A phenylalanine on one helix of the target, next to an aspartate and about a turn from a pair of isoleucines, gave this binding site its character. The target was a retrotransposon gag domain-containing protein from Austropuccinia psidii MF-1, possibly a single domain of it, and the binder was a nanobody of 113 residues. Nothing was measured at the bench: the structures were predicted, and each effect was judged by computation from the modelled interface.

Target sequence: MGQALLKEVPKPKEWPDFSGEGEYDHMEFIRGIEIIKDDFELPERLVTARFNTFFSRLAHRWYIKLRQAHGHQSWTWWKKQIINKWENDA

Starting nanobody: DVQLQASGGGSVQAGGSLRLSCVASQNITRFLILGWYRQVPGSQRERVALIHKESGYYAGSVEGRFTISRDNAKNSIYLQMNNLKPEDSAVYYCRATSSGAYWGQGTQVTVSS

A model of the two together, with the target as the first chain:
Amino acid sequence: MGQALLKEVPKPKEWPDFSGEGEYDHMEFIRGIEIIKDDFELPERLVTARFNTFFSRLAHRWYIKLRQAHGHQSWTWWKKQIINKWENDA
Amino acid sequence: DVQLQASGGGSVQAGGSLRLSCVASQNITRFLILGWYRQVPGSQRERVALIHKESGYYAGSVEGRFTISRDNAKNSIYLQMNNLKPEDSAVYYCRATSSGAYWGQGTQVTVSS
Repeated sequence: MGQALLKEVPKPKEWPDFSGEGEYDHMEFIRGIEIIKDDFELPERLVTARFNTFFSRLAHRWYIKLRQAHGHQSWTWWKKQIINKWENDA
Repeated sequence: DVQLQASGGGSVQAGGSLRLSCVASQNITRFLILGWYRQVPGSQRERVALIHKESGYYAGSVEGRFTISRDNAKNSIYLQMNNLKPEDSAVYYCRATSSGAYWGQGTQVTVSS
């Protein structure tokens, strides 16, 4: 689809950040990641390699526990985990 | 819904310059990514330049020659194209992405040697 690769990709700090606290919107976070991934045509491994920088505070501790328990997983797998964890929180 | 109107295309000799404009029907600050793409007949549409936050990102073939920019007050996205080459000839499309993607109708750029 995208024939020409962009010379640079967004820096880790320019990706969405998710804390899982306060007035969070986990679906908006997921959407932001997917927009960047799709528009920059990034390989999945580049996205998953940056996960440690996407999560902060409560969500970071949650991410570390899941990564320790389940190892490397796809973006699709992580998307499901995020949705399940925060689906019913206010 | 969002409408994007691209303009500024035309014919120039190699080495020349053109500035493309794209005017949005809504406030462009609502979009996460703004960009310019191009397509020649028979090929897939390719990314030329994107703006994410305050940073521009360019295809290697145009870096140093093209500059993407935005003017939020005018709801406009621009592509300044310098040192144009015949290989830059294409229909150029602007794109804006948020929860969905919106495309302009395209503007033809033709560079003759």

Residues are numbered sequentially along each chain, not by an antibody scheme. The phenylalanine was the target's Phe40, and the site ran from its helix across to the N-terminal loop and the region around Glu14. Each substitution was made in the template, meaning the best nanobody so far, and compared with it.

The first design carried Tyr57Leu in CDR2. The tyrosine had rested against the target's Glu8, Val9, Pro10 and Phe40 and formed a hydrogen bond with Glu14. Predicted affinity was far lower, and the model could no longer place the nanobody reliably. Leucine keeps the hydrophobic character but has neither a flat ring to lay against proline and phenylalanine nor a hydroxyl, and either loss could have contributed.

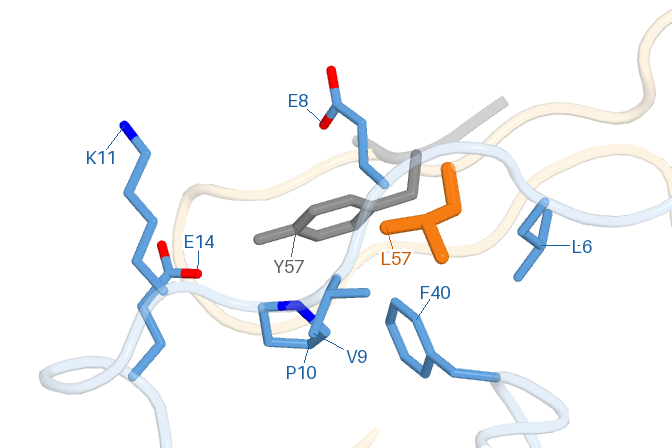
Tyr57Leu beside the target's Glu8, Pro10, Glu14 and Phe40, with the old side chain in gray, the new one in orange and target residues in blue. The close-ups each come from a single predicted structure, whose polar contacts are dashed; some don't hold up in repeat predictions, and the text doesn't count them.

Leu50Asn changed another CDR2 residue, one that had packed against Leu6, Asp39 and Phe40 of the target. Computed binding went down sharply, leaving no trustworthy pose to inspect. Asparagine is close to leucine in size, so polarity was the likely problem: an amide pays to shed its water, and leucine and phenylalanine side chains offer no hydrogen bonds in return.

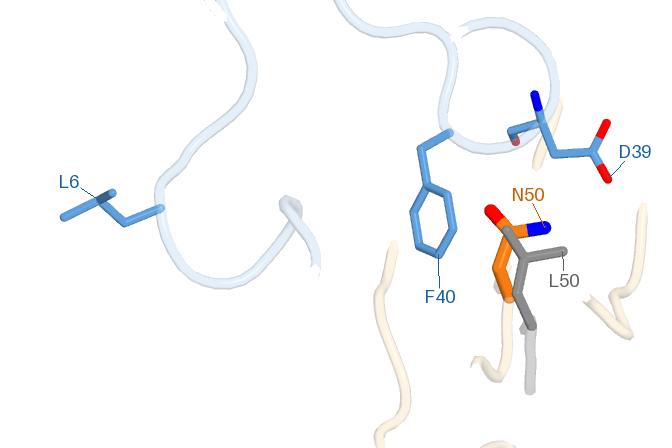
Leu50Asn with the target's Leu6, Asp39 and Phe40.

Leu50Asp put a carboxylate in place of the same leucine, between the target's Leu6 and Phe40 and beside Asp39. The result was a much lower predicted affinity and an uncertain binding mode. The cost of burying a polar group presumably applied again, perhaps with added repulsion from the target's aspartate.

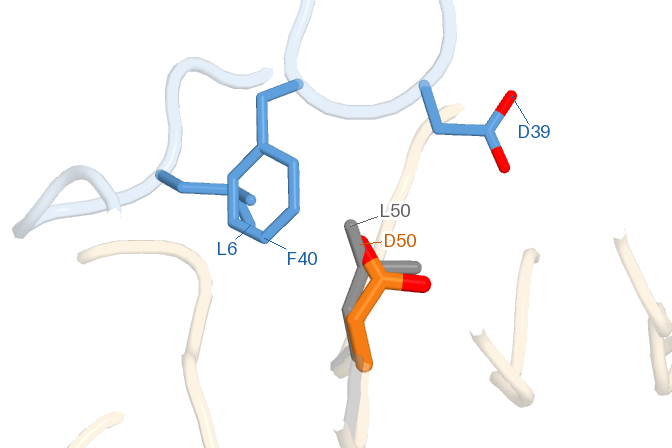
Leu50Asp, laid onto the template's pose, with the target's Leu6, Asp39 and Phe40.

In CDR3, Ser99Val replaced a serine that only grazed the target's Arg31 and Ile35. Computed binding was essentially unchanged, and the template was kept. Valine made the same marginal contacts. Elsewhere, the binder's His52 gained packing against the target's Glu14, while its Lys53 lost a hydrogen bond to that residue's backbone. Position 99 seemed too peripheral for a little more hydrocarbon to matter.

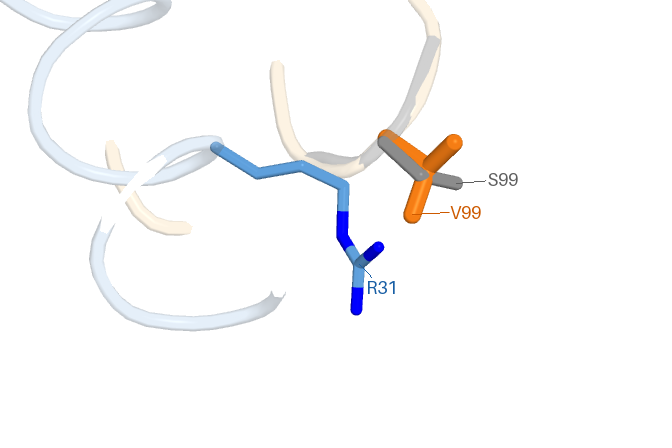
Ser99Val near the target's Arg31.

The next design, Ile33Trp, altered a CDR1 residue that sat directly on the target helix, touching Ile35, Ile36, Asp39 and Phe40. Predicted affinity fell steeply, and no dependable complex emerged. An indole is much larger than an isoleucine side chain, and it probably could not fit where the two proteins already met closely.

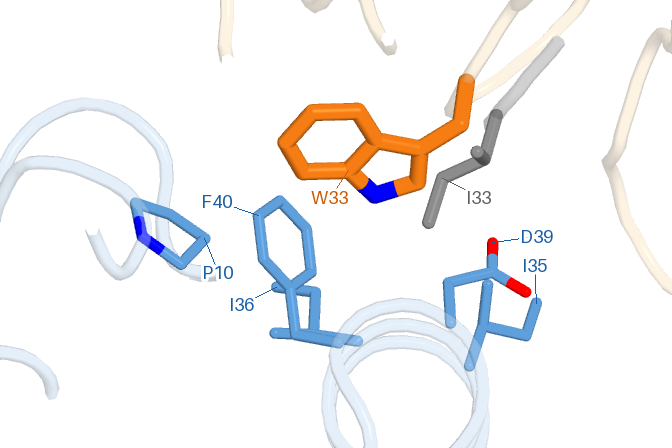
Ile33Trp with the target's Pro10, Ile35, Ile36, Asp39 and Phe40.

Ala59Leu enlarged a CDR2 residue lying just within reach of Ala4, Leu5 and Leu6 in the target's N-terminal loop. This left predicted affinity about where it had been. The leucine still only brushed those residues, while the binder's Leu50 lost contact with the target's Asp39 and its Lys53 lost the hydrogen bond to the Glu14 backbone. Nearby hydrophobic groups apparently offered little unless the new side chain could settle against them.

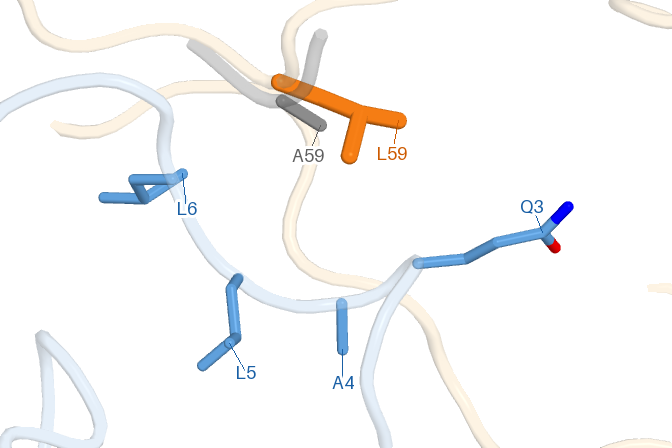
Ala59Leu alongside the target's Gln3, Ala4, Leu5 and Leu6.

Ser98Ile changed a CDR3 serine that made only glancing contact with the target's Arg31 and Ile35. Computed binding went down. The isoleucine remained at the fringe of Ile35 and no longer reached Arg31, a difference too small to explain the result. A bulky, β-branched residue may have suited the conformation of this short loop less well than serine.

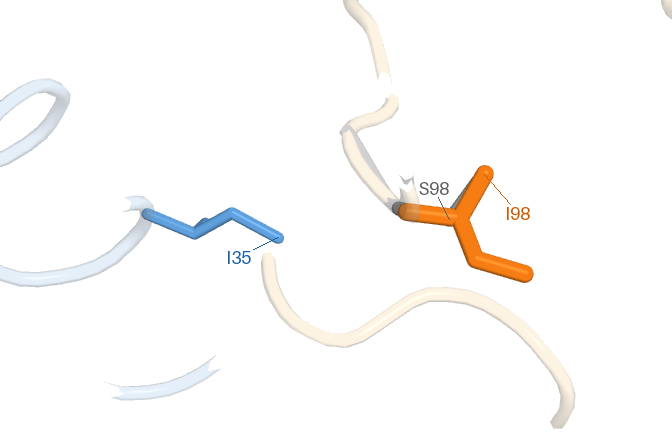
Ser98Ile near the target's Ile35.

With Leu50Arg, a long cationic side chain replaced the leucine that contacted the target's Leu6, Asp39 and Phe40. Predicted affinity was far lower, and the model settled on no convincing pose. The target's Asp39 and Glu8 might have seemed natural partners, but Asp39 already formed a salt bridge with the binder's Arg95. Any further attraction probably could not repay the loss of a compact nonpolar contact.

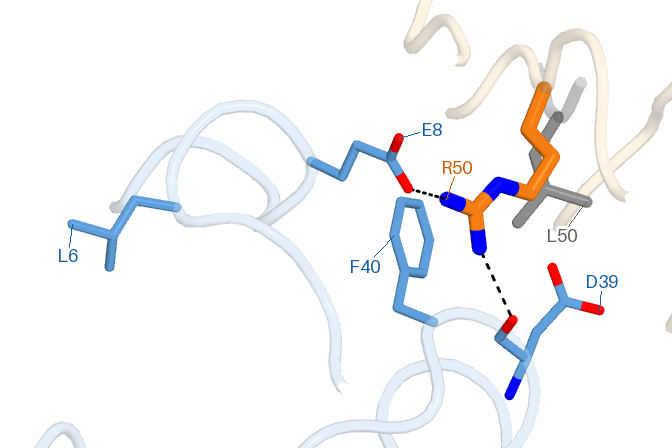
Leu50Arg with the target's Leu6, Glu8, Asp39 and Phe40.

Leu50Tyr offered an aromatic ring to the same patch of target Leu6, Asp39 and Phe40. Computed binding dropped heavily, again without a credible placement of the nanobody. Taken with the asparagine, aspartate and arginine designs, this suggested a space selective for both shape and polarity, which leucine filled without excess bulk or a buried polar group.

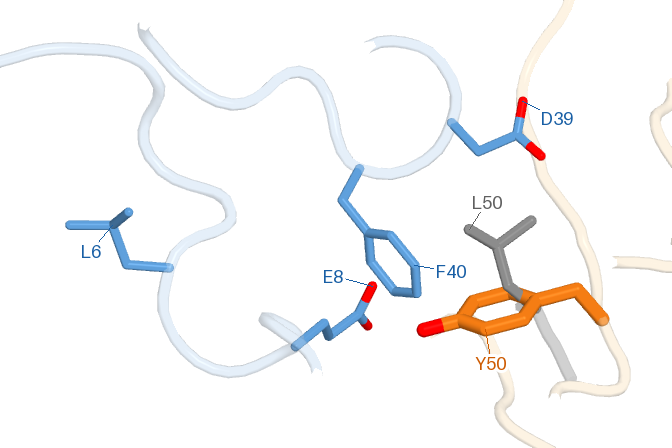
Leu50Tyr with the target's Leu6, Glu8, Asp39 and Phe40.

Tyr58Ile replaced a CDR2 residue whose link to the target was a main-chain hydrogen bond with Lys7. There was no appreciable change in predicted affinity, so the template stayed. The isoleucine lightly touched the target's Leu5, Leu6 and Lys7, and the original bond disappeared. However, the binder's Gly60 formed a main-chain bond with the target's Leu5, and its Arg47 bonded to the Phe40 backbone. The binder's Leu50 and Lys53 lost the same contacts as in the Ala59Leu design. This edge of the interface seemed able to trade one set of interactions for another.

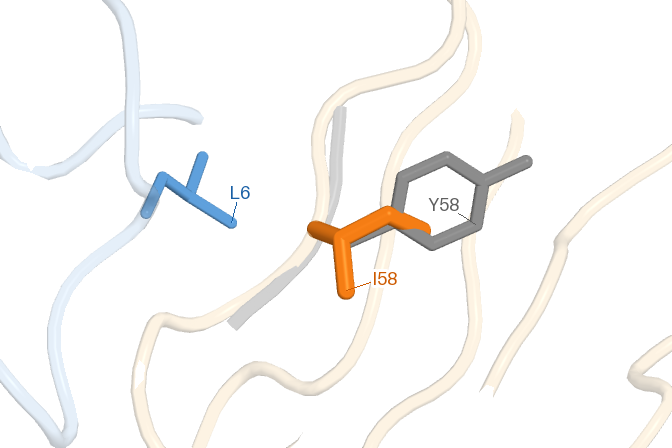
Tyr58Ile near the target's Leu6.

His52Pro, also in CDR2, removed a histidine that had packed against the target's Pro10, Ile36 and Phe40 and hydrogen-bonded to the backbone of Glu14. Computed binding went up, and this design became the template. Proline packed against Glu14 and Phe40, and its neighbours rearranged. The binder's Lys53 exchanged its bond to the Glu14 backbone for one from its own main chain to Glu14 and another to the target's Trp15 backbone, and the binder's Glu54 formed a salt bridge with the target's Lys13. The binder's Tyr57 gave up its hydrogen bond to Glu14, and its Glu46 left the target's Ala4. Because proline restricts the main chain, it may have held CDR2 in a shape that fitted the target around Glu14 more closely.

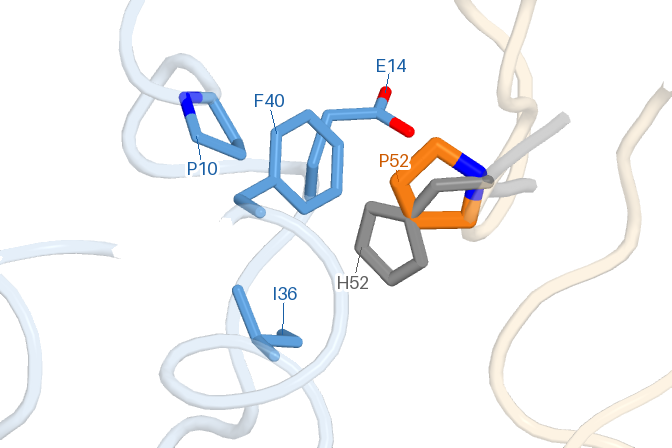
His52Pro with the target's Pro10, Glu14, Ile36 and Phe40.

On the new template, Tyr57Gln replaced a tyrosine that now lay against the target's Glu8, Pro10, Glu14 and Phe40 and hydrogen-bonded to the Lys11 backbone. Predicted affinity was much lower, with no reliable pose. Glutamine can form hydrogen bonds but lacks a broad, rigid face. Since leucine had also fared badly here, the ring itself appeared important.

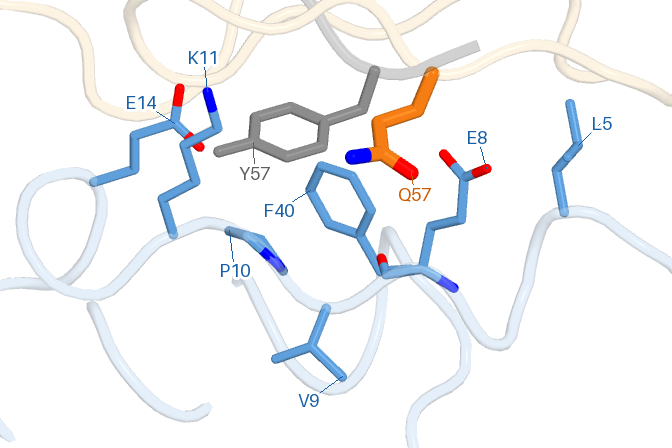
Tyr57Gln with the target's Glu8, Pro10, Lys11, Glu14 and Phe40.

Ile33His introduced a polar ring where isoleucine touched the target's Ile35, Ile36, Asp39 and Phe40. Computed binding held roughly steady, and the substitution was not carried forward. Histidine packed against Asp39 and hydrogen-bonded to it but gave up the other contacts, while the binder's Thr97 lost its own bond to Asp39 and its packing on Ile35. The new hydrogen bond seemed to offset those losses and no more. Unlike tryptophan, this smaller ring could apparently be accommodated.

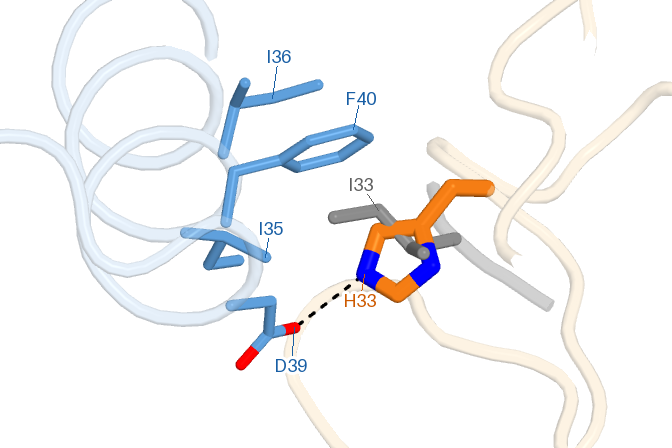
Ile33His with the target's Ile35, Ile36, Asp39 and Phe40.

Ile33Val shortened that isoleucine by one carbon at its contact with the target's Ile35, Ile36, Asp39 and Phe40. Predicted affinity was higher, and the design became the template. Valine touched only Ile36 and Asp39, and an unfavorable approach between the binder's Glu63 and the target's Glu8 disappeared. The local contacts alone did not account for the gain. A smaller side chain may have let the nanobody seat more comfortably, a reading consistent with the poor showing of tryptophan and the tolerance of histidine.

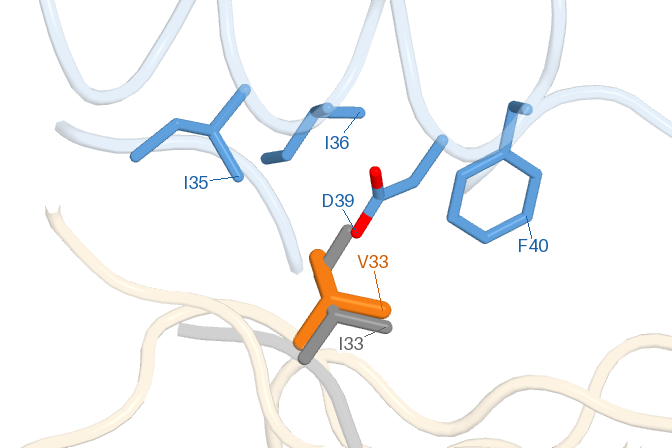
Ile33Val with the target's Ile35, Ile36, Asp39 and Phe40.

Next door in CDR1, Leu32Phe replaced a leucine that in this template packed only against the target's Ile35. Computed binding rose, and the phenylalanine was carried forward with Pro52 and Val33. Its ring kept Ile35 and spread across the target's Pro16, Glu28, Arg31 and Gly32. Glycine, having no side chain, leaves a shallow opening on a helix, and covering it with a flat ring probably supplied the gain. That came despite the loss of the contacts that the binder's Tyr58 and Glu63 had made with the target's Lys7, including a salt bridge.

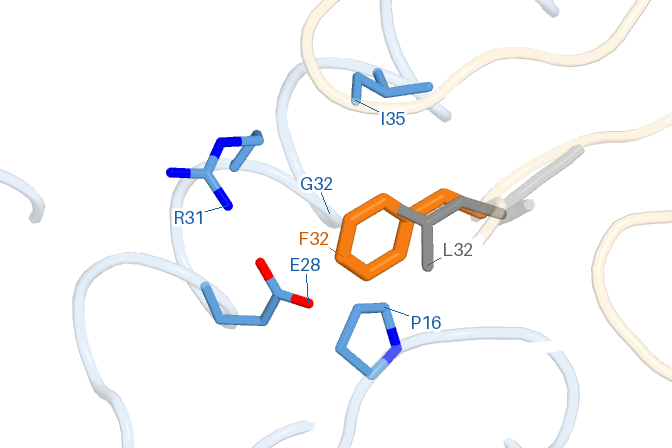
Leu32Phe with the target's Pro16, Glu28, Arg31, Gly32 and Ile35.

Tyr57Phe removed just the hydroxyl from the tyrosine that packed against the target's Glu8, Pro10, Glu14 and Phe40 and bonded to the Lys11 backbone. Predicted affinity was lower, so tyrosine was retained. The ring kept its packing partners, but the hydrogen bond was gone, and the binder's Phe32 lost contact with the target's Arg31. The decline was milder than with leucine or glutamine on earlier templates, suggesting that the ring did much of the work and the hydroxyl added to it.

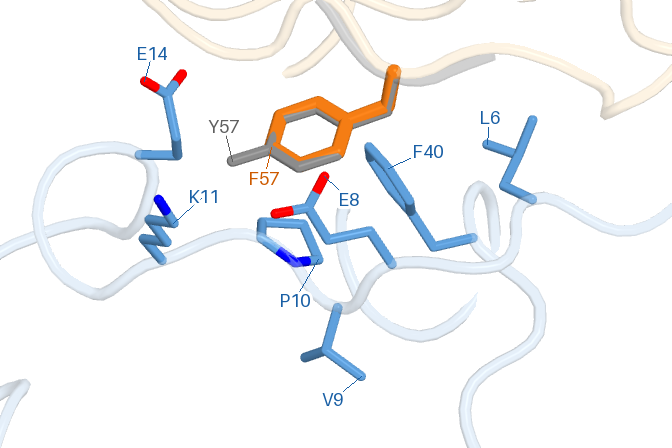
Tyr57Phe with the target's Glu8, Pro10, Lys11, Glu14 and Phe40.

The best design overall combined His52Pro, Ile33Val and Leu32Phe. Its predicted affinity was far higher than that of the starting nanobody, and its interface was modelled with confidence.

Final nanobody: DVQLQASGGGSVQAGGSLRLSCVASQNITRFFVLGWYRQVPGSQRERVALIPKESGYYAGSVEGRFTISRDNAKNSIYLQMNNLKPEDSAVYYCRATSSGAYWGQGTQVTVSS

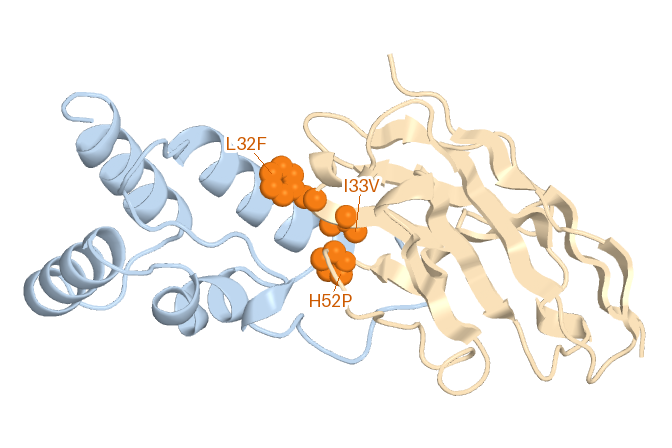
The whole final complex, with the target in pale blue, the nanobody in pale orange and the side chains that differ from the start as orange spheres.

The predictions favored a binder that surrounded the target's Phe40 with closely fitting side chains: leucine at position 50, proline at 52 and tyrosine at 57, whose ring covered the target's Pro10 while its hydroxyl reached the backbone nearby. Along the helix, they favored a small aliphatic residue at binder position 33 and an aromatic ring at 32, over the target's Gly32. Polar contacts framed this core, although their individual worth was not tested. The binder's Arg47, Arg95 and Thr97 engaged the target's Asp39, with Arg47 also pairing with Glu41, and binder residues 53 to 55 met the target's Lys13, Glu14 and Trp15.

The changes to avoid, by the same predictions, were polar, charged or oversized residues at binder position 50, loss of the ring or hydroxyl at 57, tryptophan at 33 and isoleucine at 98. Aliphatic substitutions at the peripheral positions 58, 59 and 99 brought no computed benefit. Added bulk was favored only where the target offered an open surface for it to cover.